# Editing a nanobody against bacterioferritin

The target is bacterioferritin, a bacterial iron-storage protein: MRGNEAIIAYLNRYLAFELTGIKQYLLHSRSAADQGFSRLAEVQLEYSREEATHAARIMDRILFLEGVPTLVDMHPVELGQDALQQLGHDQRLVTEAIALLREGIAACEQVADFVSRDFLREMLDDEERHSHWIATQLDLAAKIGRQNYLQSQV

The starting binder is a nanobody (VHH): EVQLVESGGGLVQPGGSLRLSCAASGRTGGIFILAWFRQAPGQEREFVAGITMRTGRELYADSVRGRFTNSRDNSKNTLYLQMNSLRAEDTAVYYCAAIDRRRESGLPYYGYEIYWGQGTLVTVSS

Co-folded model of the target and the binder:
């Protein structure tokens, strides 16, 4: 099906965020695991896997619209100095993803691409839950202290 | 829902000791930290000490490290706080707290909630 070129361009822009998220959350998962924070590592790995599911669905939609998926990352992945700084980096990435998803949902509405709009809304729900989880972890660390939080993640 | 009942508060002189207890009952399966917080007049509640439920790691605020000791009686689901070398600045209402994981169905995404006891007053005064 020949798709709207602006929507295909948007989907490729968002795909770059998803590919960045796959790598960043995976790296932070392995870093946490190496430091013995197995609870934190498990959750971060699941978020990397969720981003991979999103990326695949975006690629499928681009291909269905007769576009070409790109595999260009938006930014190099940064390893934070510790697990809490890494959560801060993740929060910034998720915040940017939420803003871009809201832009895409509006763009899809404008051109009546309701199928693309609908799965972008589902991804928005997933990103909002991820953002909330990060916020609760940073809040708990503030309440009980950084080192005590990290020990709770063993 | 979890219920927390504190006891052991009272009046003690500086340099003295006091032992607090917190009995936890009801639904306890999601609790990952059982903890003590305290609140002095005009202050926010602050973390004092806690124990991780899965691994038994002892957690302490820097202000009490070396003076306060956590312990837990697993058979009675009770958290104790032994407070030694008490100072006037330790005067506060002490709250038992259960830090519980919020679970979402089908996903390992966790937030947290804190369930509070009623509090027990500790006064350190001459």
């Amino acid at each position: 099906m020949r798709g709207n070129e602006a929507i295909i361009a948007y989907l490729n822009r968002y795909l770059a965020f998803e590919l960045t998220g796959i790598k960043q959350y995976l790296l932070h998962s392995r870093s946490a695991a190496d430091q013995g924070f197995s609870r934190l590592a498990e959750v971060q790995l699941e978020y990397s896997r969720e981003e991979a599911t999103h990326a695949a669905r975006i690629m499928d939609r681009i291909l269905f619209l007769e576009g070409v998926p790109t595999l260009v990352d938006m930014h190099p992945v940064e390893l934070g100095q510790d697990a809490l700084q890494q959560l801060g980096h993740d929060q910034r990435l998720v915040t940017e993803a939420i803003a871009l998803l809201r832009e895409g949902i509006a763009a899809c509405e404008q051109v009546a691409d309701f199928v693309s709009r609908d799965f972008l809304r589902e991804m928005l729900d997933d990103e909002e839950r991820h953002s909330h989880w990060i916020a609760t972890q940073l809040d708990l660390a503030a309440k009980i202290g950084r080192q005590n939080y990290l020990q709770s993640q063993v | 829902e979890v219920q927390l009942v504190e006891s052991g508060g009272g009046l003690v002189q500086p340099g003295g000791s006091l032992r607090l207890s917190c009995a936890a009952s009801g639904r306890t399966g999601g609790i990952f930290i059982l903890a003590w917080f305290r609140q002095a007049p005009g202050q926010e509640r602050e973390f004092v000490a806690g124990i991780t439920m899965r691994t038994g790691r002892e957690l302490y605020a820097d202000s009490v490290r070396g003076r306060f000791t956590n312990s837990r009686d697993n058979s009675k689901n009770t958290l104790y706080l032994q407070m030694n070398s008490l100072r006037a600045e330790d005067t506060a209402v002490y709250y038992c707290a259960a830090i519980d994981r919020r679970r979402e169905s089908g996903l390992p995404y966790y937030g947290y909630e804190i369930y509070w006891g009623q509090g027990t007053l500790v006064t350190v005064s001459s």

Residues are numbered sequentially along each chain, not by an antibody scheme. Every structure and outcome here is a computed prediction; nobody has measured binding.

The site is mostly helical. The binder's CDR3 loop lies against target V43, W133 and T136 through K143. CDR1, CDR2 and nearby framework residues meet the target's C-terminal stretch, from L140 to V154. Two binder arginines, R54 and R101, sit near the like charge of target R39.

## R54H + Y109D

If the binder takes on R54H + Y109D, its engagement with the target is predicted to improve. Binder H54 packs against target R39 and hydrogen-bonds to it, retaining the bond to the target's V154 backbone. Being mostly neutral, histidine plausibly relieves charge repulsion. Binder Y109 only grazed the target, whereas D109 rests on target V43 and bonds to target Y47 through its backbone. Either edit could be responsible, and both are carried forward in the best design so far.

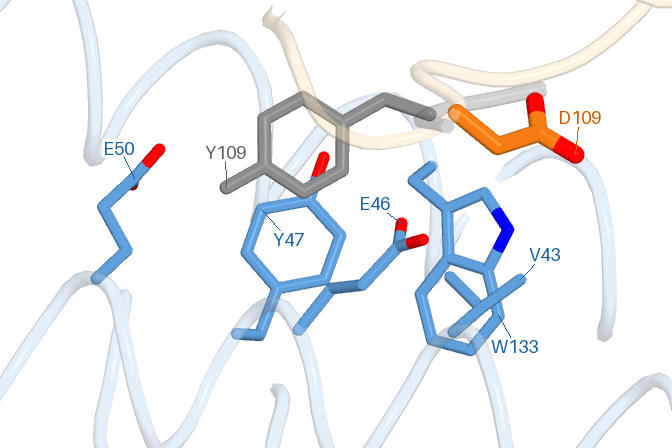
Y109D beside target V43, Y47 and W133, with the old side chain gray, the new one orange and target residues blue. Here and below, any dashes link polar atoms that lie close in one sampled model; the discussion ignores those that don't recur across predictions.

## P108Y + D109N + Y112F

This variant is expected to bind far less tightly than the best design so far. Lacking a hydroxyl, binder F112 still covers target T136 and L140 but cannot bond to D139. Binder N109 loses the contact with target V43 and the backbone bond to Y47. Replacing the rigid proline may also loosen CDR3.

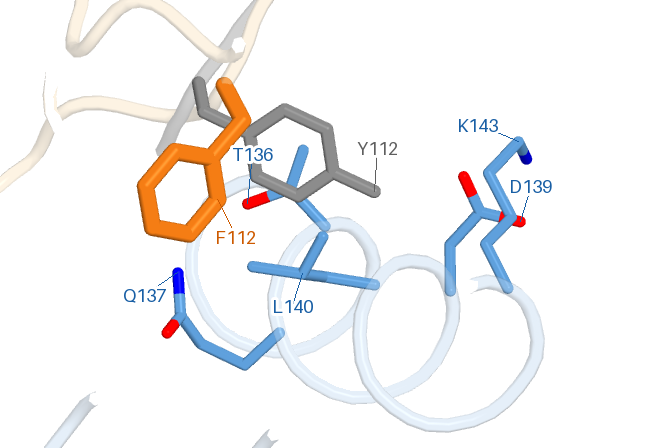
Y112F with target T136, D139 and L140.

## F32Y + L107M + G111E

Swap in these three and the model gives a much weaker binder. Binder Y32 gains hydrogen bonds to target S152 and Q153, and binder E111 gains one to target H132. However, binder residue 107 moves from target R129 to E46, Y47 and E50, and binder D109 lets go of target V43 and Y47. The new bonds apparently cannot pay for a rearranged CDR3.

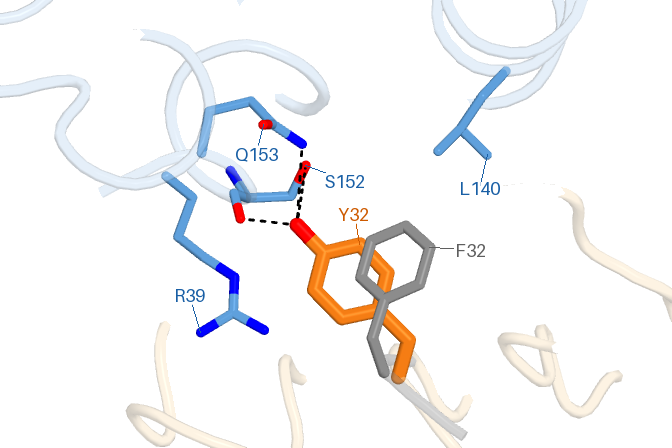
F32Y with target S152 and Q153.

## R103H + Y110L + Y112P

With these edits, predicted engagement is severely impaired. The model cannot place the binder reliably, so only the old contacts are informative. Binder R103 formed a salt bridge with target E46, binder Y110 lay against target R129, and binder Y112 covered target T136 and L140. Proline at 112 also constrains the backbone.

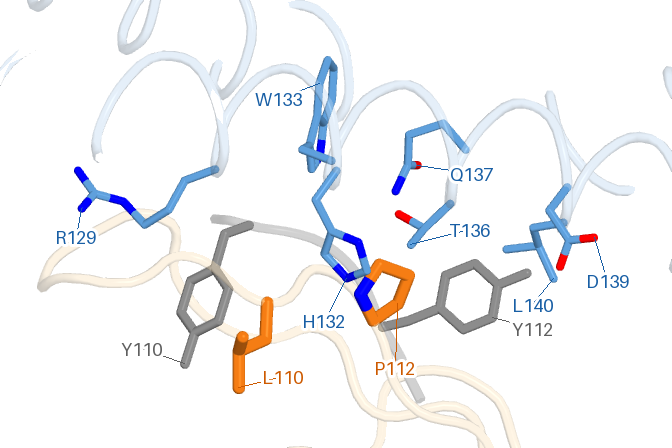
Y112P and Y110L laid onto the earlier pose, near target R129, T136 and L140.

## L59F + P108T + Y110K

This variant should, by prediction, bind far less tightly than the best design so far. Again no dependable pose emerges. Binder L59 had touched target N148, and binder P108 target E46 and Y47. Lysine at 110 would put a positive charge beside target R129, a possible source of repulsion.

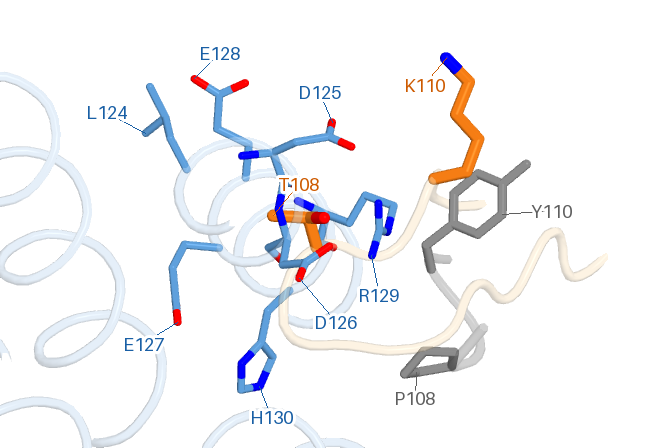
P108T and Y110K laid onto the earlier pose, near target L124 through H130.

## I99M + P108V + Y112M

These swaps leave a much weaker binder in the model. Both new methionines still touch target L140, but binder M112 lacks the bond to target D139. Binder V108 keeps target Y47 and loses E46, while binder D109 slips off target V43. Staying hydrophobic seems insufficient here.

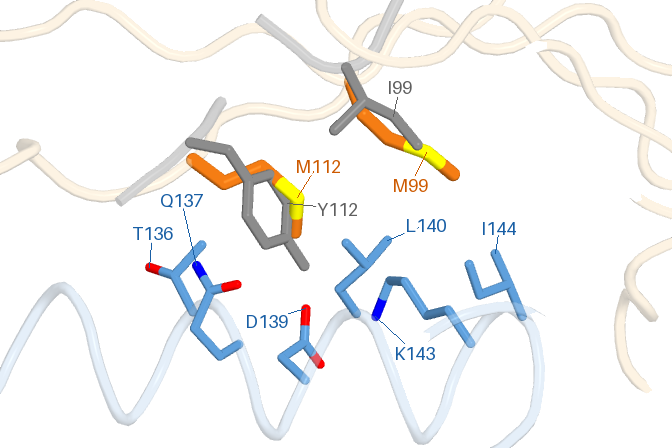
Y112M and I99M with target T136, D139 and L140.

## F32L + D109M + Y112F

If the binder takes on this set, its engagement is expected to suffer greatly. Binder M109 keeps the aspartate's contacts and adds target W133. Binder L32, though, no longer reaches target S152, and binder F112 again lacks the bond to target D139. Those losses may outweigh the added packing.

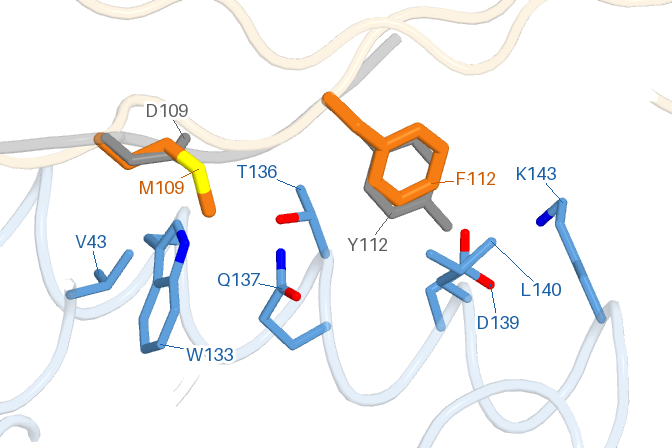
Y112F and D109M with target V43, W133 and D139.

## G111Y + I114Y

The G111Y + I114Y variant is predicted to bind far less tightly than the best design so far. Its position on the target is unresolved. Binder G111 had skimmed target W133 and T136, and binder I114 had rested on target K143. Glycine permits tight turns that a bulky ring may disrupt, though this pair cannot separate the two edits.

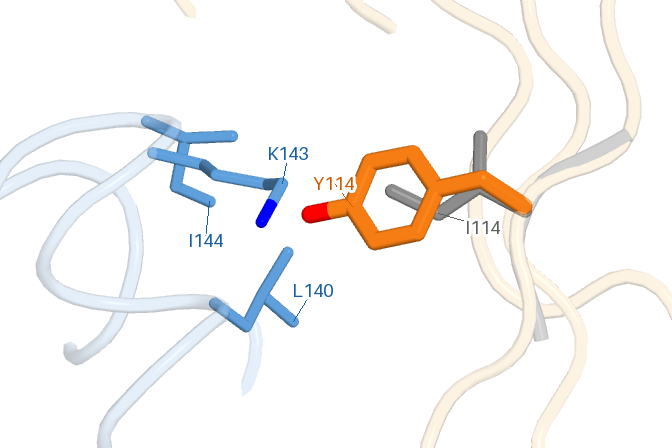
I114Y laid onto the earlier pose, near target L140, K143 and I144.

## R103V + Y110N + Y112R

Make these swaps and the computed result is a much weaker binder. No trustworthy pose is found. Valine cannot reproduce binder R103's salt bridge with target E46, both tyrosine rings are gone, and arginine at 112 would bring a charge toward the target's hydrophobic L140 and positive K143.

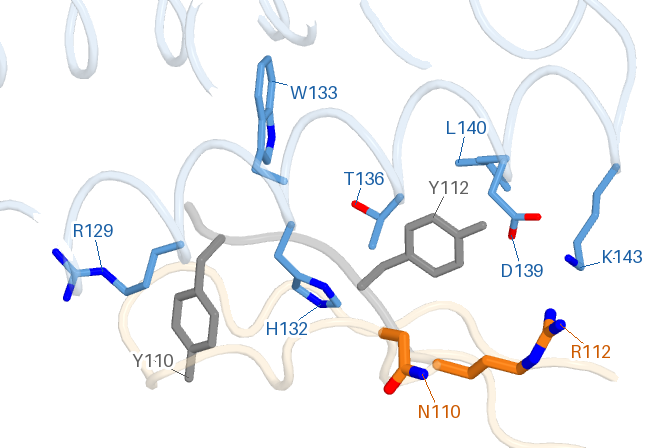
Y112R and Y110N laid onto the earlier pose, near target R129, L140 and K143.

## F32G + D109N + Y110N

With these edits, modelled engagement falls sharply. Binder G32 and N109 hold no lasting contact, giving up target S152, V43 and Y47. Binder N110 leaves target R129 and merely brushes H132 and T136. The smaller side chains at 32 and 110 probably offer too little surface.

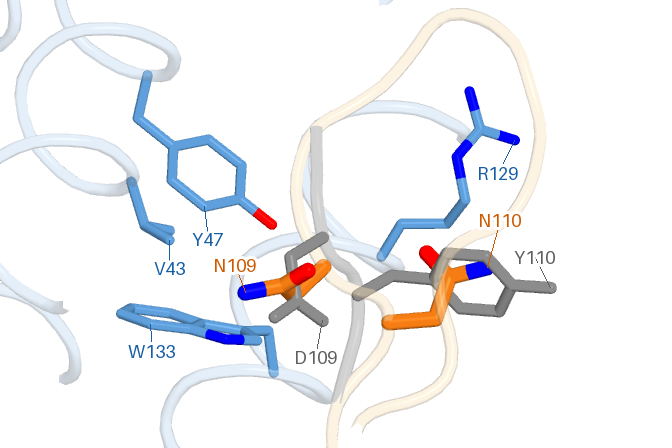
D109N and Y110N with target V43, Y47 and R129.

## L107F + G111K + Y112F

This variant is expected to bind far less tightly than the best design so far. Binder F107 shifts from target R129 to E46, Y47 and E50, and binder K111 meets target H132. Binder D109 and Y110 lose their partners, and F112 lacks the bond to target D139. The resemblance to the design containing L107M + G111E suggests that enlarging 111, changing 107, or both, displaces the loop.

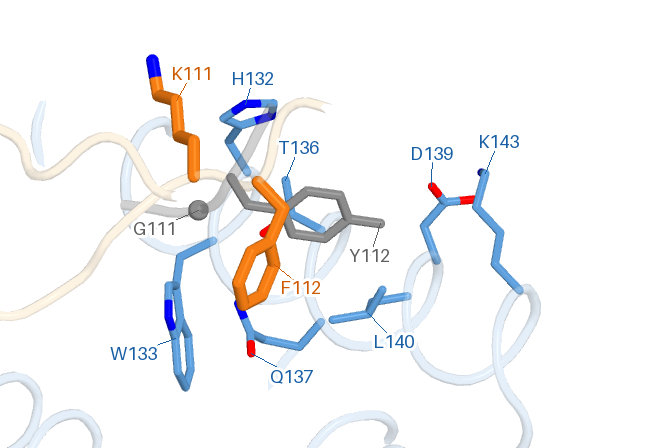
Y112F and G111K with target H132, T136 and D139.

## I33L + D109G + Y112W

Swap these in and the binder ends up much weaker by prediction. Binder L33 leaves target S152, and binder G109 abandons target V43 and Y47. Binder W112 bonds to the target's T136 backbone but no longer covers L140, so a larger ring need not fit better.

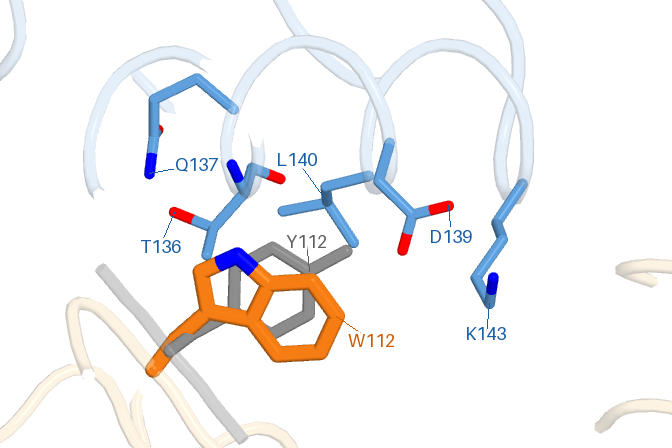
Y112W with target T136, D139 and L140.

## R57K + L107F + D109E

If the binder takes on these edits, its predicted engagement is badly impaired. Binder K57 loses the arginine's hydrogen bond to target Q151, and binder F107 trades target R129 for E50. Binder E109 leaves target V43 and Y47, bonding through its backbone to W133. Conserving charge does not conserve shape.

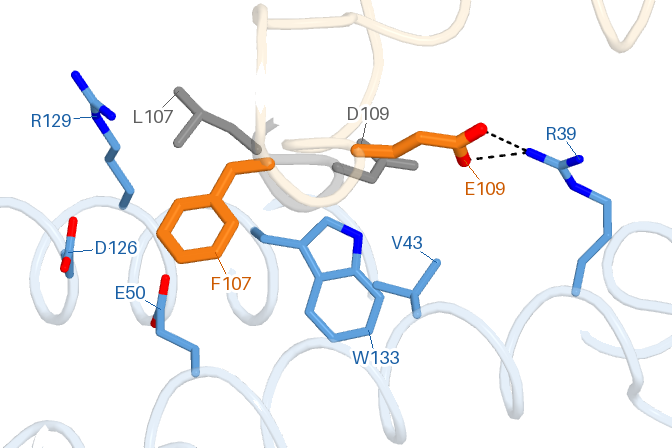
D109E and L107F with target V43, E50, R129 and W133.

## M53Q + L107H + I114Y

This variant is predicted to bind more tightly than the best design so far. Binder residue 53 has no stable contact before or after, binder H107 only grazes target D126 and R129, and binder Y114 rests on target K143 as isoleucine did. These contacts explain little. Nearby, binder P108 gains target E50 and binder Y112 exchanges its bond to target D139 for one to Q137, so CDR3 may settle better.

All three edits are carried forward. Since I114Y is tolerated here, G111Y becomes the likelier cause of that earlier pair's result.

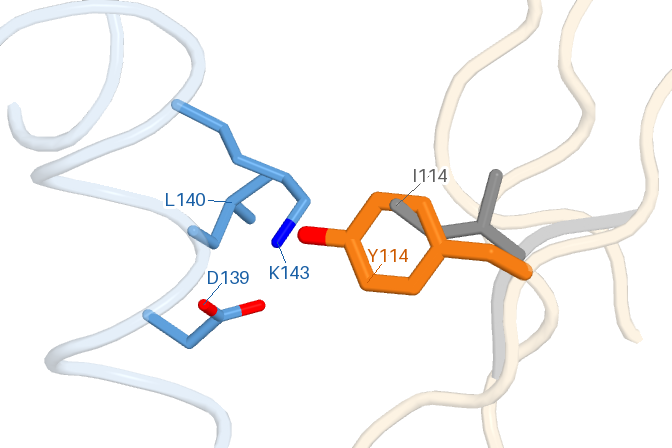
I114Y with target D139, L140 and K143.

## T52D + Y110N

Swap in T52D + Y110N and the model yields a much weaker binder. It also docks differently. Binder T52 had touched target S152, whereas D52 forms a salt bridge with target R117, outside the site. Binder N110 loses target R129. A new salt bridge says little when the original pose is gone.

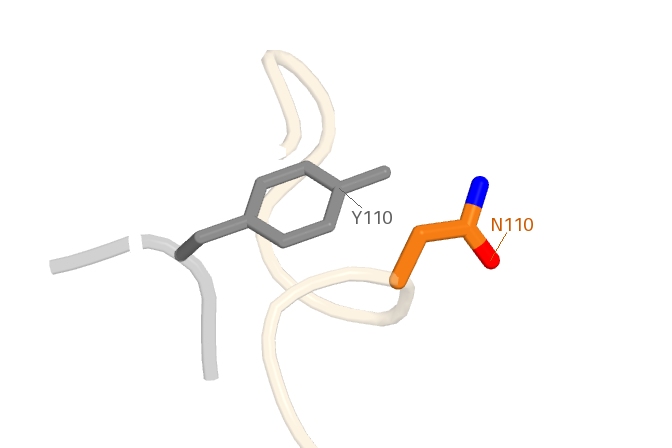
Y110N, with the old binder laid onto the new pose and no target residue near enough to draw.

## F32H + T55D + Y110I

With these edits, engagement is expected to be enhanced. Binder H32 gives up packing on target R39 but stays on S152 and adds a hydrogen bond to it. Binder I110 holds target R129, so an aromatic ring appears unnecessary there. Binder D55, like the threonine, scarcely reaches target V154. Elsewhere, binder R57 gains a bond to the target's Q151 backbone, and binder I99 regains target L140. The edits share the credit and are all carried forward.

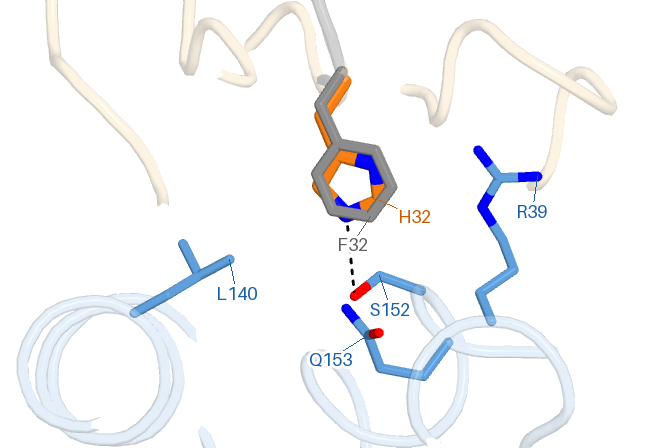
F32H with target R39, S152 and Q153.

## L59F + I110T + Y112Q

This variant should bind less tightly than the best design so far, according to the model. Binder F59 adds target I144, and binder T110 stays on target R129. Binder Q112 keeps hydrogen bonds to target T136 and Q137, which may limit the damage, but loses the Q153 bond and the packing on Q137. Bonds from binder H32, R57 and H107 also disappear.

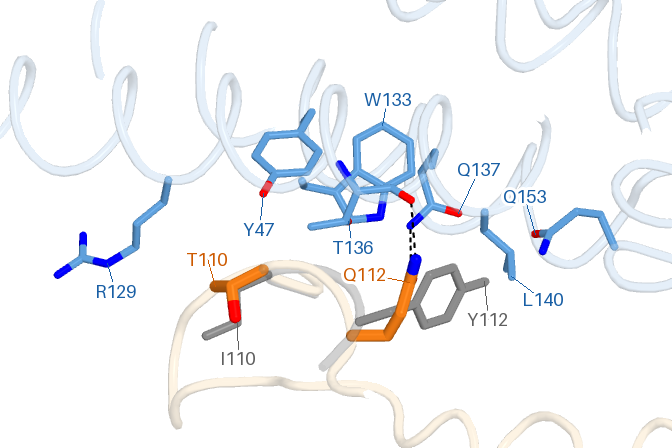
Y112Q and I110T with target R129, T136, Q137 and Q153.

## I33K + R57T

Swap in I33K + R57T and the prediction is a much weaker binder. The model settles on no reliable pose. Lysine at 33 would introduce a charge near the target's hydrophobic L140 and I144, and threonine is probably too short to reproduce binder R57's bonds to target Q151.

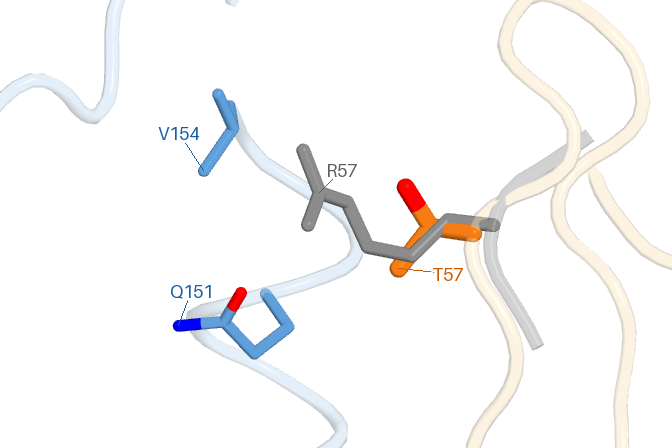
R57T laid onto the earlier pose, near target Q151 and V154.

## What this target wants from a binder

The best design overall carries F32H + M53Q + R54H + T55D + L107H + Y109D + Y110I + I114Y: EVQLVESGGGLVQPGGSLRLSCAASGRTGGIHILAWFRQAPGQEREFVAGITQHDGRELYADSVRGRFTNSRDNSKNTLYLQMNSLRAEDTAVYYCAAIDRRRESGHPDIGYEYYWGQGTLVTVSS

It is predicted to bind far better than the start, and its interface is modelled with confidence.

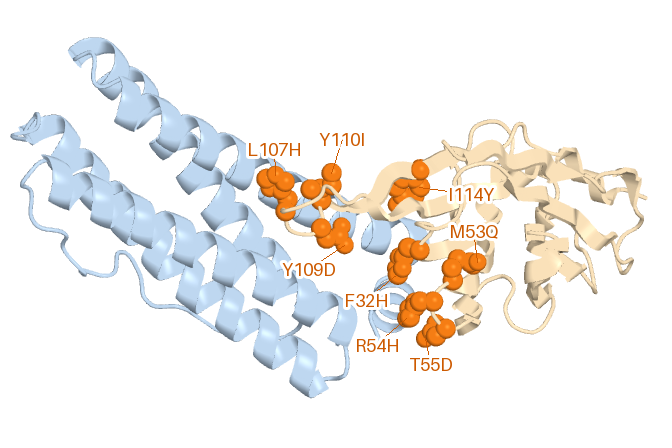
The final complex, with the target pale blue, the binder pale orange and side chains that differ from the start as orange spheres.

Edits always came in groups, so preferences at single positions are inferences. In CDR3, the predictions favor tyrosine at 112, whose ring covers target T136 and L140 while the residue hydrogen-bonds to T136, Q137 and Q153. They favor binder P108 against target E46, Y47 and E50, with D109 against target V43, Y47 and W133. Target R129 suits three binder partners: E104 for a salt bridge, H107 for a hydrogen bond and hydrophobic I110 for packing. Binder Y114 bonds to target D139 and lies on K143.

Along the target's C-terminal stretch, the predictions favor binder H32 and T52 at target S152, the long R57 at target Q151, and H54 between target R39 and the V154 backbone. Binder I99, F47 and L59 supply hydrophobic packing against target L140, I144 and N148, respectively.

The predictions disfavor sets of edits that replace binder Y112, P108, D109 or R57, enlarge G111, remove R103, or put a polar or charged side chain at 110. New contacts seem to help only when the existing seating of CDR3 survives.